Biochemist: The target is V-type ATP synthase subunit E from Nitrosomonadales.

Target sequence: MSDSQQIGNLESALLERAKKLAAEYLAGGQQVHKQIIADANQRLRVEEEREVLAAKAHAERIYQQRIQAAELELSSELDHVRWDLVNTILEYLPGRLKELAADDAQYHPLLLDWLREAAQAIERDHLLVQANPRDLQHLKKDWASYAKAAAADKRLELSEQTIDCIGGILVSSEDGDIRFDNTFEGRMEKLGDALHGVIIEQLASGEMHRG

Starting binder: SLLAILLYVFLEVFIEVLDEKIEELEERLDDYDDDDDDGPGRRFGDDLRQLVRELIDLKEFLEEVKEEYDDDDDDDEDERFIRILRRIARFFRR

Predicted structure:
């Protein structure tokens, strides 16, 4: 082989080896590129799934919080209806009692009955009787008759000191140790306290049963 | 006695206020019956309907007690008062 032909053969062998190495390098680079894309896609799918699950969990928590808030609002509205009932009754009572106290024919016999009841309840012989200004003036006119009819065996003294009430009487022993409150306000306060206590107890019991 | 008169007036007022409240709530129920709502509004309507039934039952009980009161007997008036409060408590207990 001539020197020129040997150089040509060597150049062809080097070019063919270079082509083979370039092809192997390109194939390796393409495989690495595919693997990088596949890994990135896998990480993206895992992250997307995690974000969807987190969003669903968050939405469920918000939904349950809204349901619980709505239930509390409805329960509170029903409780308000019950309290409004009680308060409306307590608002109406004074007016009805004023109507009773304004009916002299019905009211005056009741005053005697309440005086008798109070006088019998206090184990003392000398009792002081107080009433509102209107009833004081009425009782003064016939006090001896009232005192005799209520408790002939006791000394009933009608006090000039009035009380602020819709009606009824307050009877006390002379020494002040014993009092019998037969006023509308005294009995109405007891009734109101008992009624509010019943409503409060019911509300507390309802919460425990619900909870 | 004063307690007896107060209790009678209380029963009259209670029945009157119950009538007013029942009418008010029945009007609200008519508004809810027109709604096609399966959410909390429907549950409120069912609870409100139950409350109206309970108020009607309480009114009927108080009317019966008022009739017994008009018949008058030898019962302790304090005991009668407590019996009425216990029945009212039972109505509100749930």
């Amino acid at each position: 082989m001539s020197d020129s032909q040997q150089i040509g053969n060597l150049e062809s062998a080097l070019l063919e080896r270079a082509k083979k190495l370039a092809a192997e390098y390109l194939a390796g680079g393409q495989q690495v590129h595919k693997q990088i894309i596949a890994d990135a896609n896998q990480r993206l799918r895992v992250e997307e799934e995690r974000e969807v699950l987190a969003a669903k969990a968050h939405a469920e928590r918000i939904y349950q919080q809204r349901i619980q808030a709505a239930e509390l609002e409805l329960s509170s509205e029903l409780d308000h209806v019950r309290w409004d009932l009680v308060n409306t009754i307590l608002e109406y009572l004074p007016g009805r009692l004023k109507e009773l106290a304004a009916d002299d024919a019905q009211y005056h016999p009741l005053l005697l009955d309440w005086l008798r009841e109070a006088a019998q309840a206090i184990e003392r012989d000398h009792l002081l009787v107080q009433a509102n200004p209107r009833d004081l003036q009425h009782l003064k006119k016939d006090w001896a008759s009232y005192a005799k009819a209520a408790a002939a065996d006791k000394r009933l003294e009608l006090s000039e000191q009035t009380i602020d009430c819709i009606g009824g009487i307050l009877v006390s022993s002379e020494d002040g140790d014993i009092r019998f409150d037969n006023t509308f306000e005294g009995r109405m306060e007891k009734l109101g306290d008992a009624l509010h206590g019943v409503i409060i107890e019911q509300l507390a019991s309802g919460e425990m049963h619900r909870g | 006695s004063l307690l007896a008169i107060l209790l009678y007036v209380f029963l009259e007022v209670f029945i009157e206020v119950l009538d007013e409240k029942i009418e008010e709530l029945e009007e609200r129920l008519d508004d809810y019956d027109d709604d096609d709502d399966d959410g909390p509004g429907r549950r409120f309507g069912d609870d409100l309907r139950q409350l109206v039934r309970e108020l009607i039952d309480l009114k009927e009980f108080l009317e019966e007690v008022k009739e017994e009161y008009d018949d008058d007997d030898d019962d302790d008036e304090d005991e009668r008062f407590i019996r009425i409060l216990r029945r009212i408590a039972r109505f509100f207990r749930r």

Structural biologist: All structures and outcomes here are computed predictions, not measurements.

Biochemist: The first round is V9I. The binder's Val9 rests against target Leu97. What does a larger side chain do?

Structural biologist: Predicted binding is unchanged. Ile9 also reaches target Leu100, but contacts slip elsewhere, perhaps cancelling the gain. Only improvements carry forward, so the starting design stays.

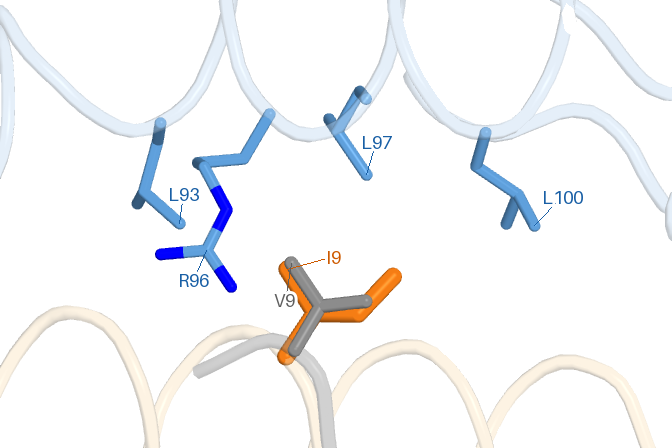
V9I beside target Leu93, Arg96, Leu97 and Leu100, with the old side chain gray, the new one orange and target residues blue. Throughout, dashed lines are the polar contacts of just the one model drawn; the description keeps to bonds found in a majority of the models.

Biochemist: And R28K, where the binder's arginine forms a salt bridge with target Glu77?

Structural biologist: It is predicted to be harmless. Lysine keeps the charge but finds no steady partner, suggesting that this bridge contributes little.

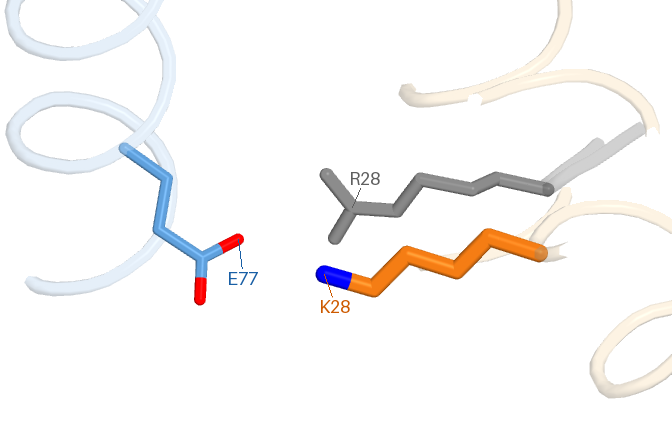
R28K with target Glu77.

Biochemist: P40Y replaces a binder loop proline lying against target Ala70. What happens?

Structural biologist: The prediction hardly moves. Tyrosine meets the same alanine, so its ring apparently finds little extra to grip.

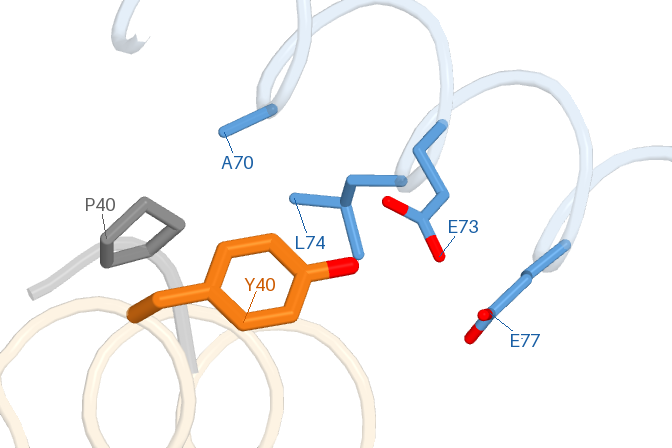
P40Y near target Ala70, Glu73, Leu74 and Glu77.

Biochemist: The binder's Leu2 touches target Trp114, Asn182, Thr183, Phe184 and Arg187. How does L2A fare?

Structural biologist: Predicted binding holds steady. Of those partners, alanine keeps only Trp114, so the contacts don't explain the tolerance.

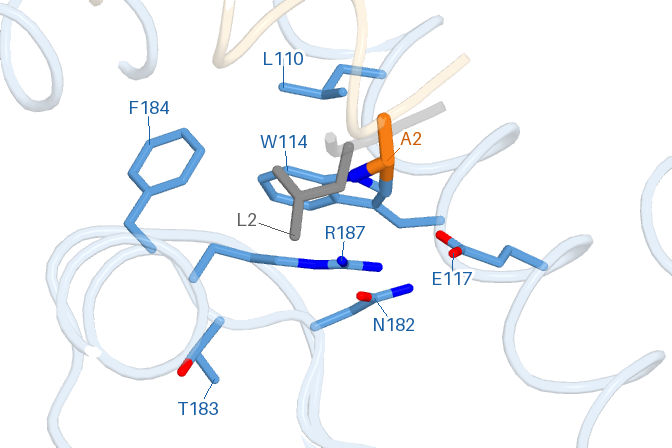
L2A with target Trp114, Asn182, Thr183, Phe184 and Arg187.

Biochemist: Next is F10T+F44I. Binder Phe10 sits among target Ile89, Leu93, Leu191 and Leu195, and binder Phe44 against target Leu74 and Glu77.

Structural biologist: Predicted binding is far weaker, and the binder can't be placed reliably. Small, polar threonine probably leaves a hydrophobic pocket unfilled, though either swap could be responsible.

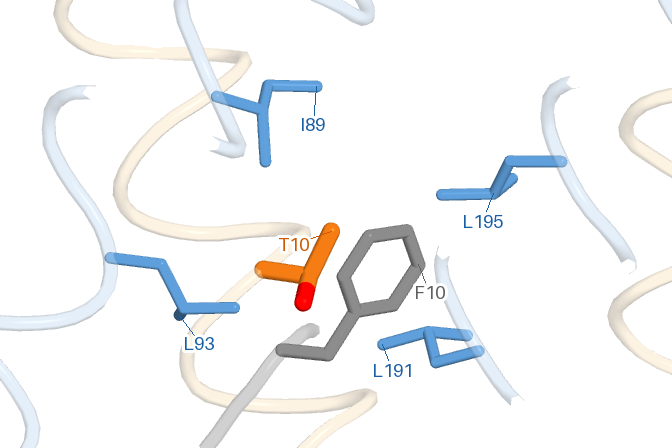
F10T among target Ile89, Leu93, Leu191 and Leu195.

Biochemist: What about L2R+L85Y? Binder Leu2 lies in the patch around target Trp114, while binder Leu85 only grazes target Ala194.

Structural biologist: The pair is predicted to be harmless. Arg2 meets target Asp113 instead, and Tyr85 leans on Ala194. Both sites seem adaptable, but the starting design remains the best design so far.

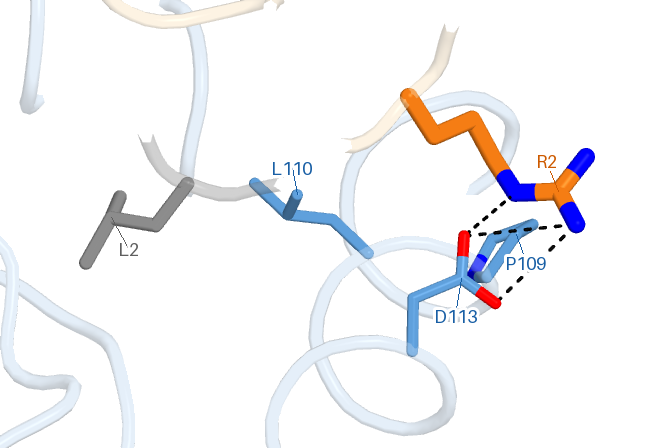
L2R near target Pro109, Leu110 and Asp113, with the old binder laid onto the new pose.

Biochemist: In K21E+E54Y, the binder's original Lys21 forms a salt bridge with target Asp84, and its Glu54 brushes target Arg82. The result?

Structural biologist: Much weaker predicted binding, with no trustworthy arrangement of the complex. Glu21 might repel the aspartate, and Tyr54 removes a negative charge near the arginine. This round can't separate those effects.

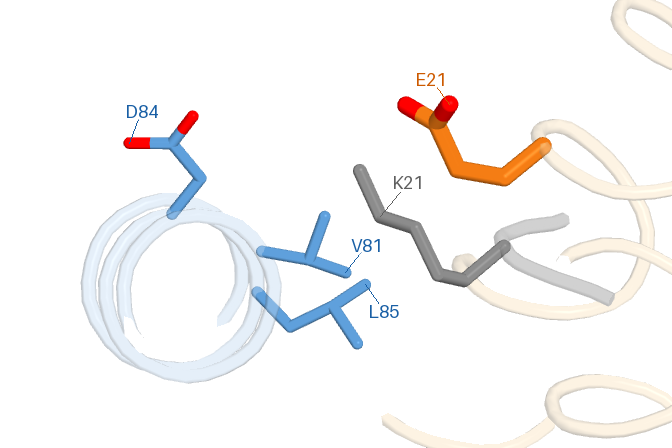
K21E beside target Val81, Asp84 and Leu85.

Biochemist: L6V shortens a binder leucine that touches target Leu97 and Arg187. How does that go?

Structural biologist: Predicted binding is stronger, making this the best design so far. Val6 sits against target Phe184 and Arg187, while binder Val9 gains target Leu93 and Arg96, and binder Phe14 gains target Leu85. The smaller side chain may let the first helix settle more snugly.

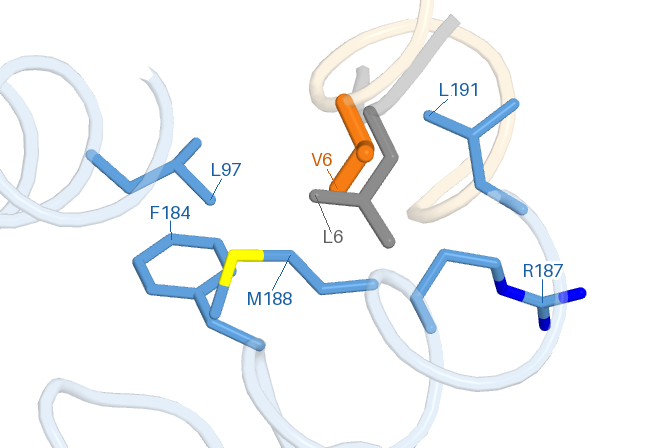
L6V with target Leu97, Phe184, Arg187, Met188 and Leu191.

Biochemist: With L6V carried forward, what about Y32S? The binder's Tyr32 has no steady target contact.

Structural biologist: There is no predicted change. Serine has no steady partner either, so the position probably lies outside the interface.

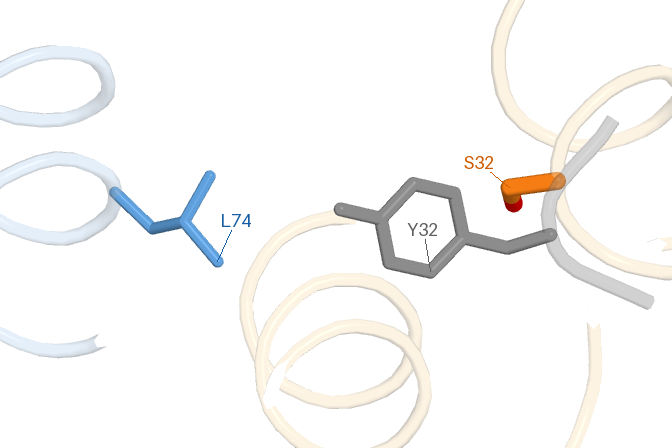
Y32S with target Leu74.

Biochemist: L2M revisits binder Leu2, now against target Trp114, Asn182, Phe184 and Arg187. Any difference?

Structural biologist: Essentially none in predicted binding. Methionine keeps those partners and adds target Thr183, apparently serving as an equivalent hydrophobic side chain.

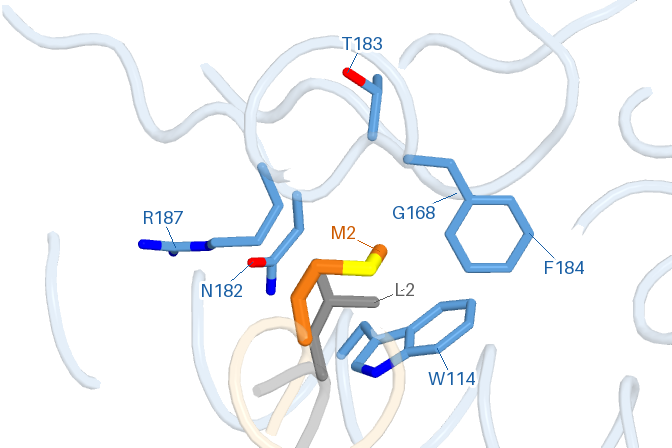
L2M beside target Trp114, Asn182, Thr183, Phe184 and Arg187.

Biochemist: And K21T+E54W? In the best design so far, binder Lys21 touches target Val81, and binder Glu54 forms a salt bridge with target Arg82.

Structural biologist: The pair is predicted to be very harmful, and no dependable pose emerges. Both rounds that make Glu54 aromatic go badly, which hints that its charge or size matters, but both also alter Lys21.

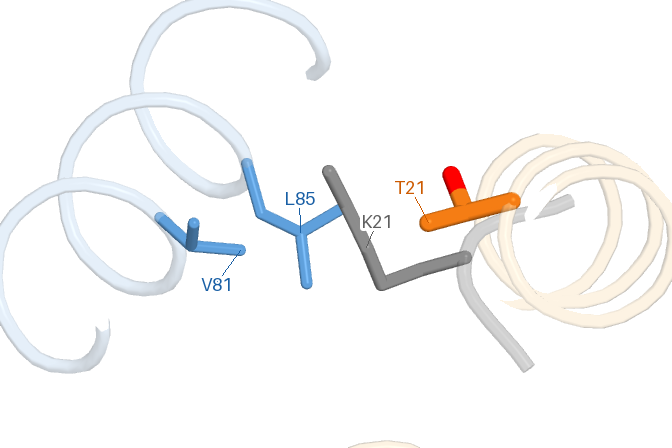
K21T near target Val81 and Leu85.

Biochemist: L48F+R93Y changes two light contacts, binder Leu48 with target Leu78 and binder Arg93 with target Gln202. What follows?

Structural biologist: Predicted binding is weaker. Phe48 presses on target Glu77 and Leu78, while Tyr93 has no steady partner. The binder's third helix loses contacts with target Leu195 and Gln202, so the added bulk may shift the fit, though neither swap is isolated.

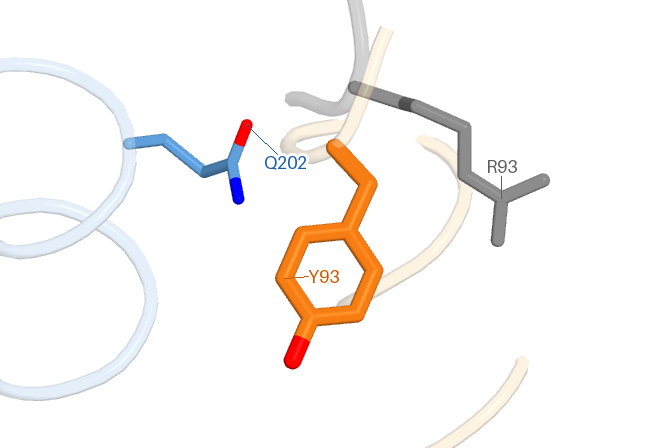
R93Y with target Gln202.

Biochemist: How about D47A, where the binder's aspartate lies against target Leu78?

Structural biologist: That swap is predicted to be harmless. Alanine touches target Leu74 instead, and a charge seems unnecessary beside these leucines.

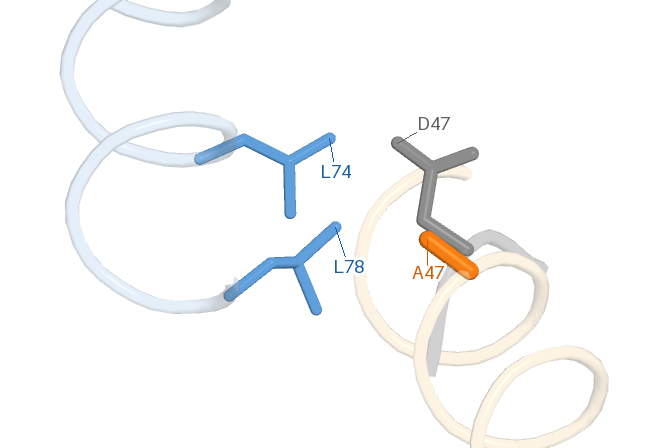
D47A beside target Leu74 and Leu78.

Biochemist: Now S1Y+F10M. Binder Ser1 skims target Trp114, and binder Phe10 occupies the pocket of target Ile89, Leu93, Leu191 and Leu195.

Structural biologist: Binding is predicted to be far weaker. Tyr1 makes no steady contact, and Met10 retains only Leu191. As with threonine earlier, losing the broad ring is the likely cause, although each round includes a second swap.

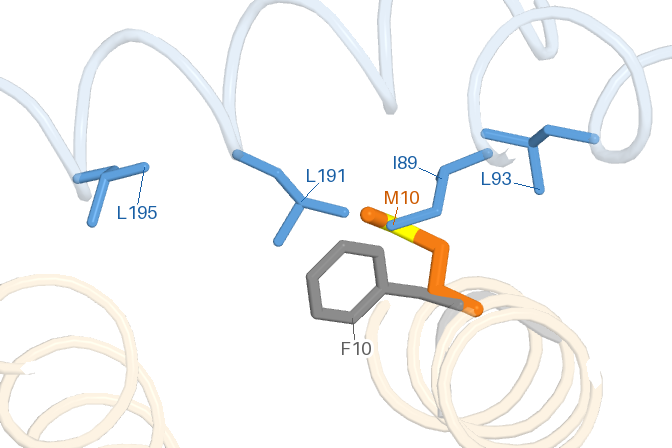
F10M among target Ile89, Leu93, Leu191 and Leu195.

Biochemist: F92W enlarges a binder ring that touches target Arg82, Trp83, Val86 and Ile199. Does it matter?

Structural biologist: Predicted binding stays about level. Tryptophan keeps those contacts and adds target Leu203, but binder Glu54 loses its bridge to target Arg82, possibly offsetting the gain.

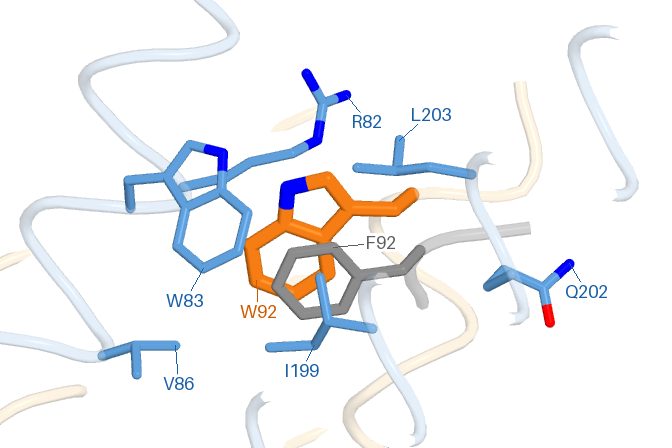
F92W with target Arg82, Trp83, Val86, Ile199 and Leu203.

Biochemist: What of L85D? The binder's Leu85 now nestles against target Ala194, Leu195 and Val198.

Structural biologist: It is predicted to be harmful. Aspartate holds none of those contacts, probably because burying a charge against a nonpolar surface is costly. The earlier tolerance of tyrosine fits that reading.

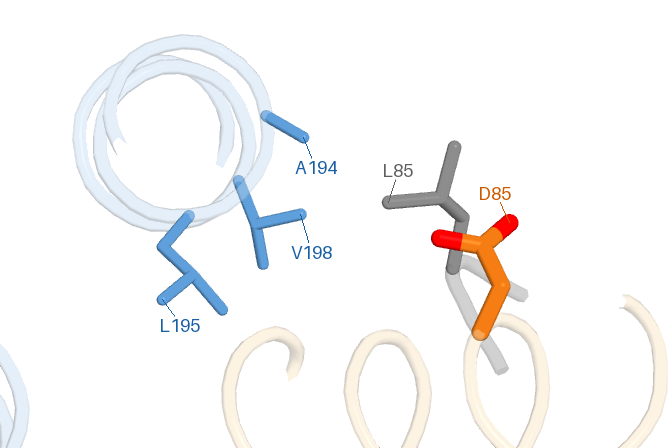
L85D near target Ala194, Leu195 and Val198.

Biochemist: In L3M+K21T, binder Leu3 starts against target Arg187, and binder Lys21 against target Val81. How does the pair do?

Structural biologist: It is predicted to be helpful, and both swaps join L6V in the best design so far. Met3 stays on Arg187, and Thr21 just grazes target Leu85. Binder Leu2 gains target Thr183 and binder Val6 gains target Leu97, suggesting a better seated helix, though neither swap alone can be credited. Since Thr21 is acceptable here, E54W looks the likelier culprit in their shared round.

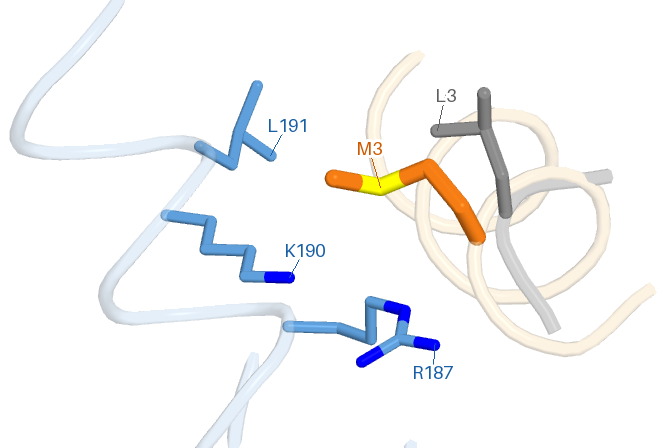
L3M beside target Arg187, Lys190 and Leu191.

Biochemist: And A89Q+F91Q? Binder Ala89 touches target Val198 and Ile199. Binder Phe91 lies against target Arg82 and Leu85, with a backbone hydrogen bond to that arginine.

Structural biologist: Predicted binding is much weaker. Gln89 keeps only Val198, and Gln91 has no steady contact. Polar amides probably suit this largely hydrophobic surface poorly, but their separate shares are unknown.

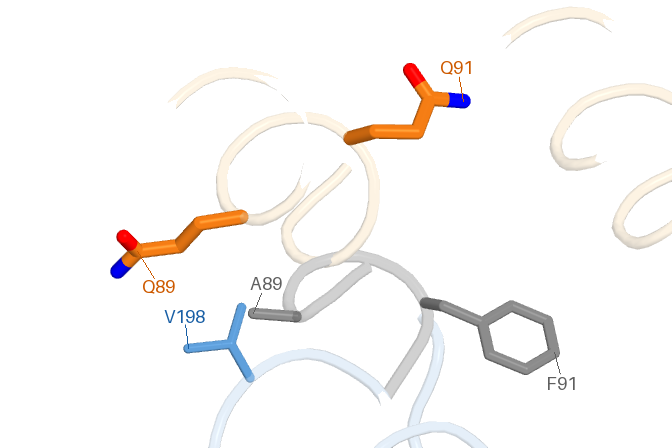
A89Q+F91Q with target Val198, the old binder laid onto the new pose.

Biochemist: Which design comes out best overall?

Structural biologist: The one carrying L3M+L6V+K21T, with stronger predicted binding than the start.

Final binder: SLMAIVLYVFLEVFIEVLDETIEELEERLDDYDDDDDDGPGRRFGDDLRQLVRELIDLKEFLEEVKEEYDDDDDDDEDERFIRILRRIARFFRR

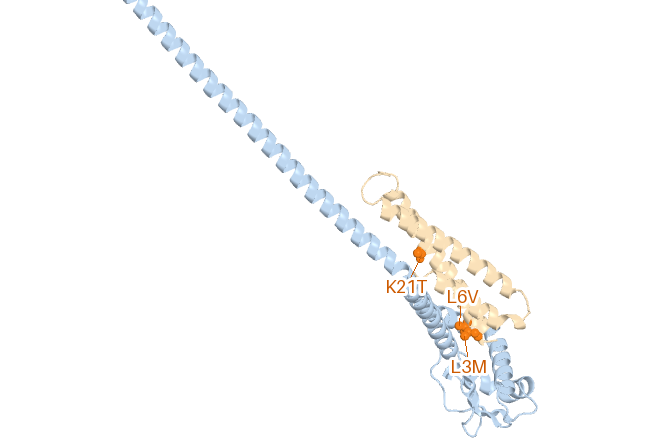
The final complex, with the target pale blue, the binder pale orange and side chains that differ from the start as orange spheres.

Biochemist: So what does this target want from a binder?

Structural biologist: The predictions favor a hydrophobic face on the binder's first helix, with Phe10 among target Ile89, Leu93, Leu191 and Leu195, and a compact Val6 against target Leu97, Phe184 and Arg187. Binder Met3 and Thr21 are favored as a pair.

Toward the binder's other end, they favor nonpolar side chains: Leu85 and a small Ala89 around target Val198, and aromatic rings at 91 and 92 near target Arg82. Binder Glu54 pairs with that arginine and seems worth keeping. Binder Glu12 and Glu16 pair with target Arg96, though no round tests them.

The predictions argue against aspartate at binder position 85. From paired swaps, and so less certainly, they also discourage losing the ring at 10, aromatics at 54, glutamines at 89 and 91, and L48F+R93Y. Binder positions 2, 9, 28, 32, 40 and 47 tolerate the swaps tried, and simply adding a contact doesn't guarantee stronger predicted binding.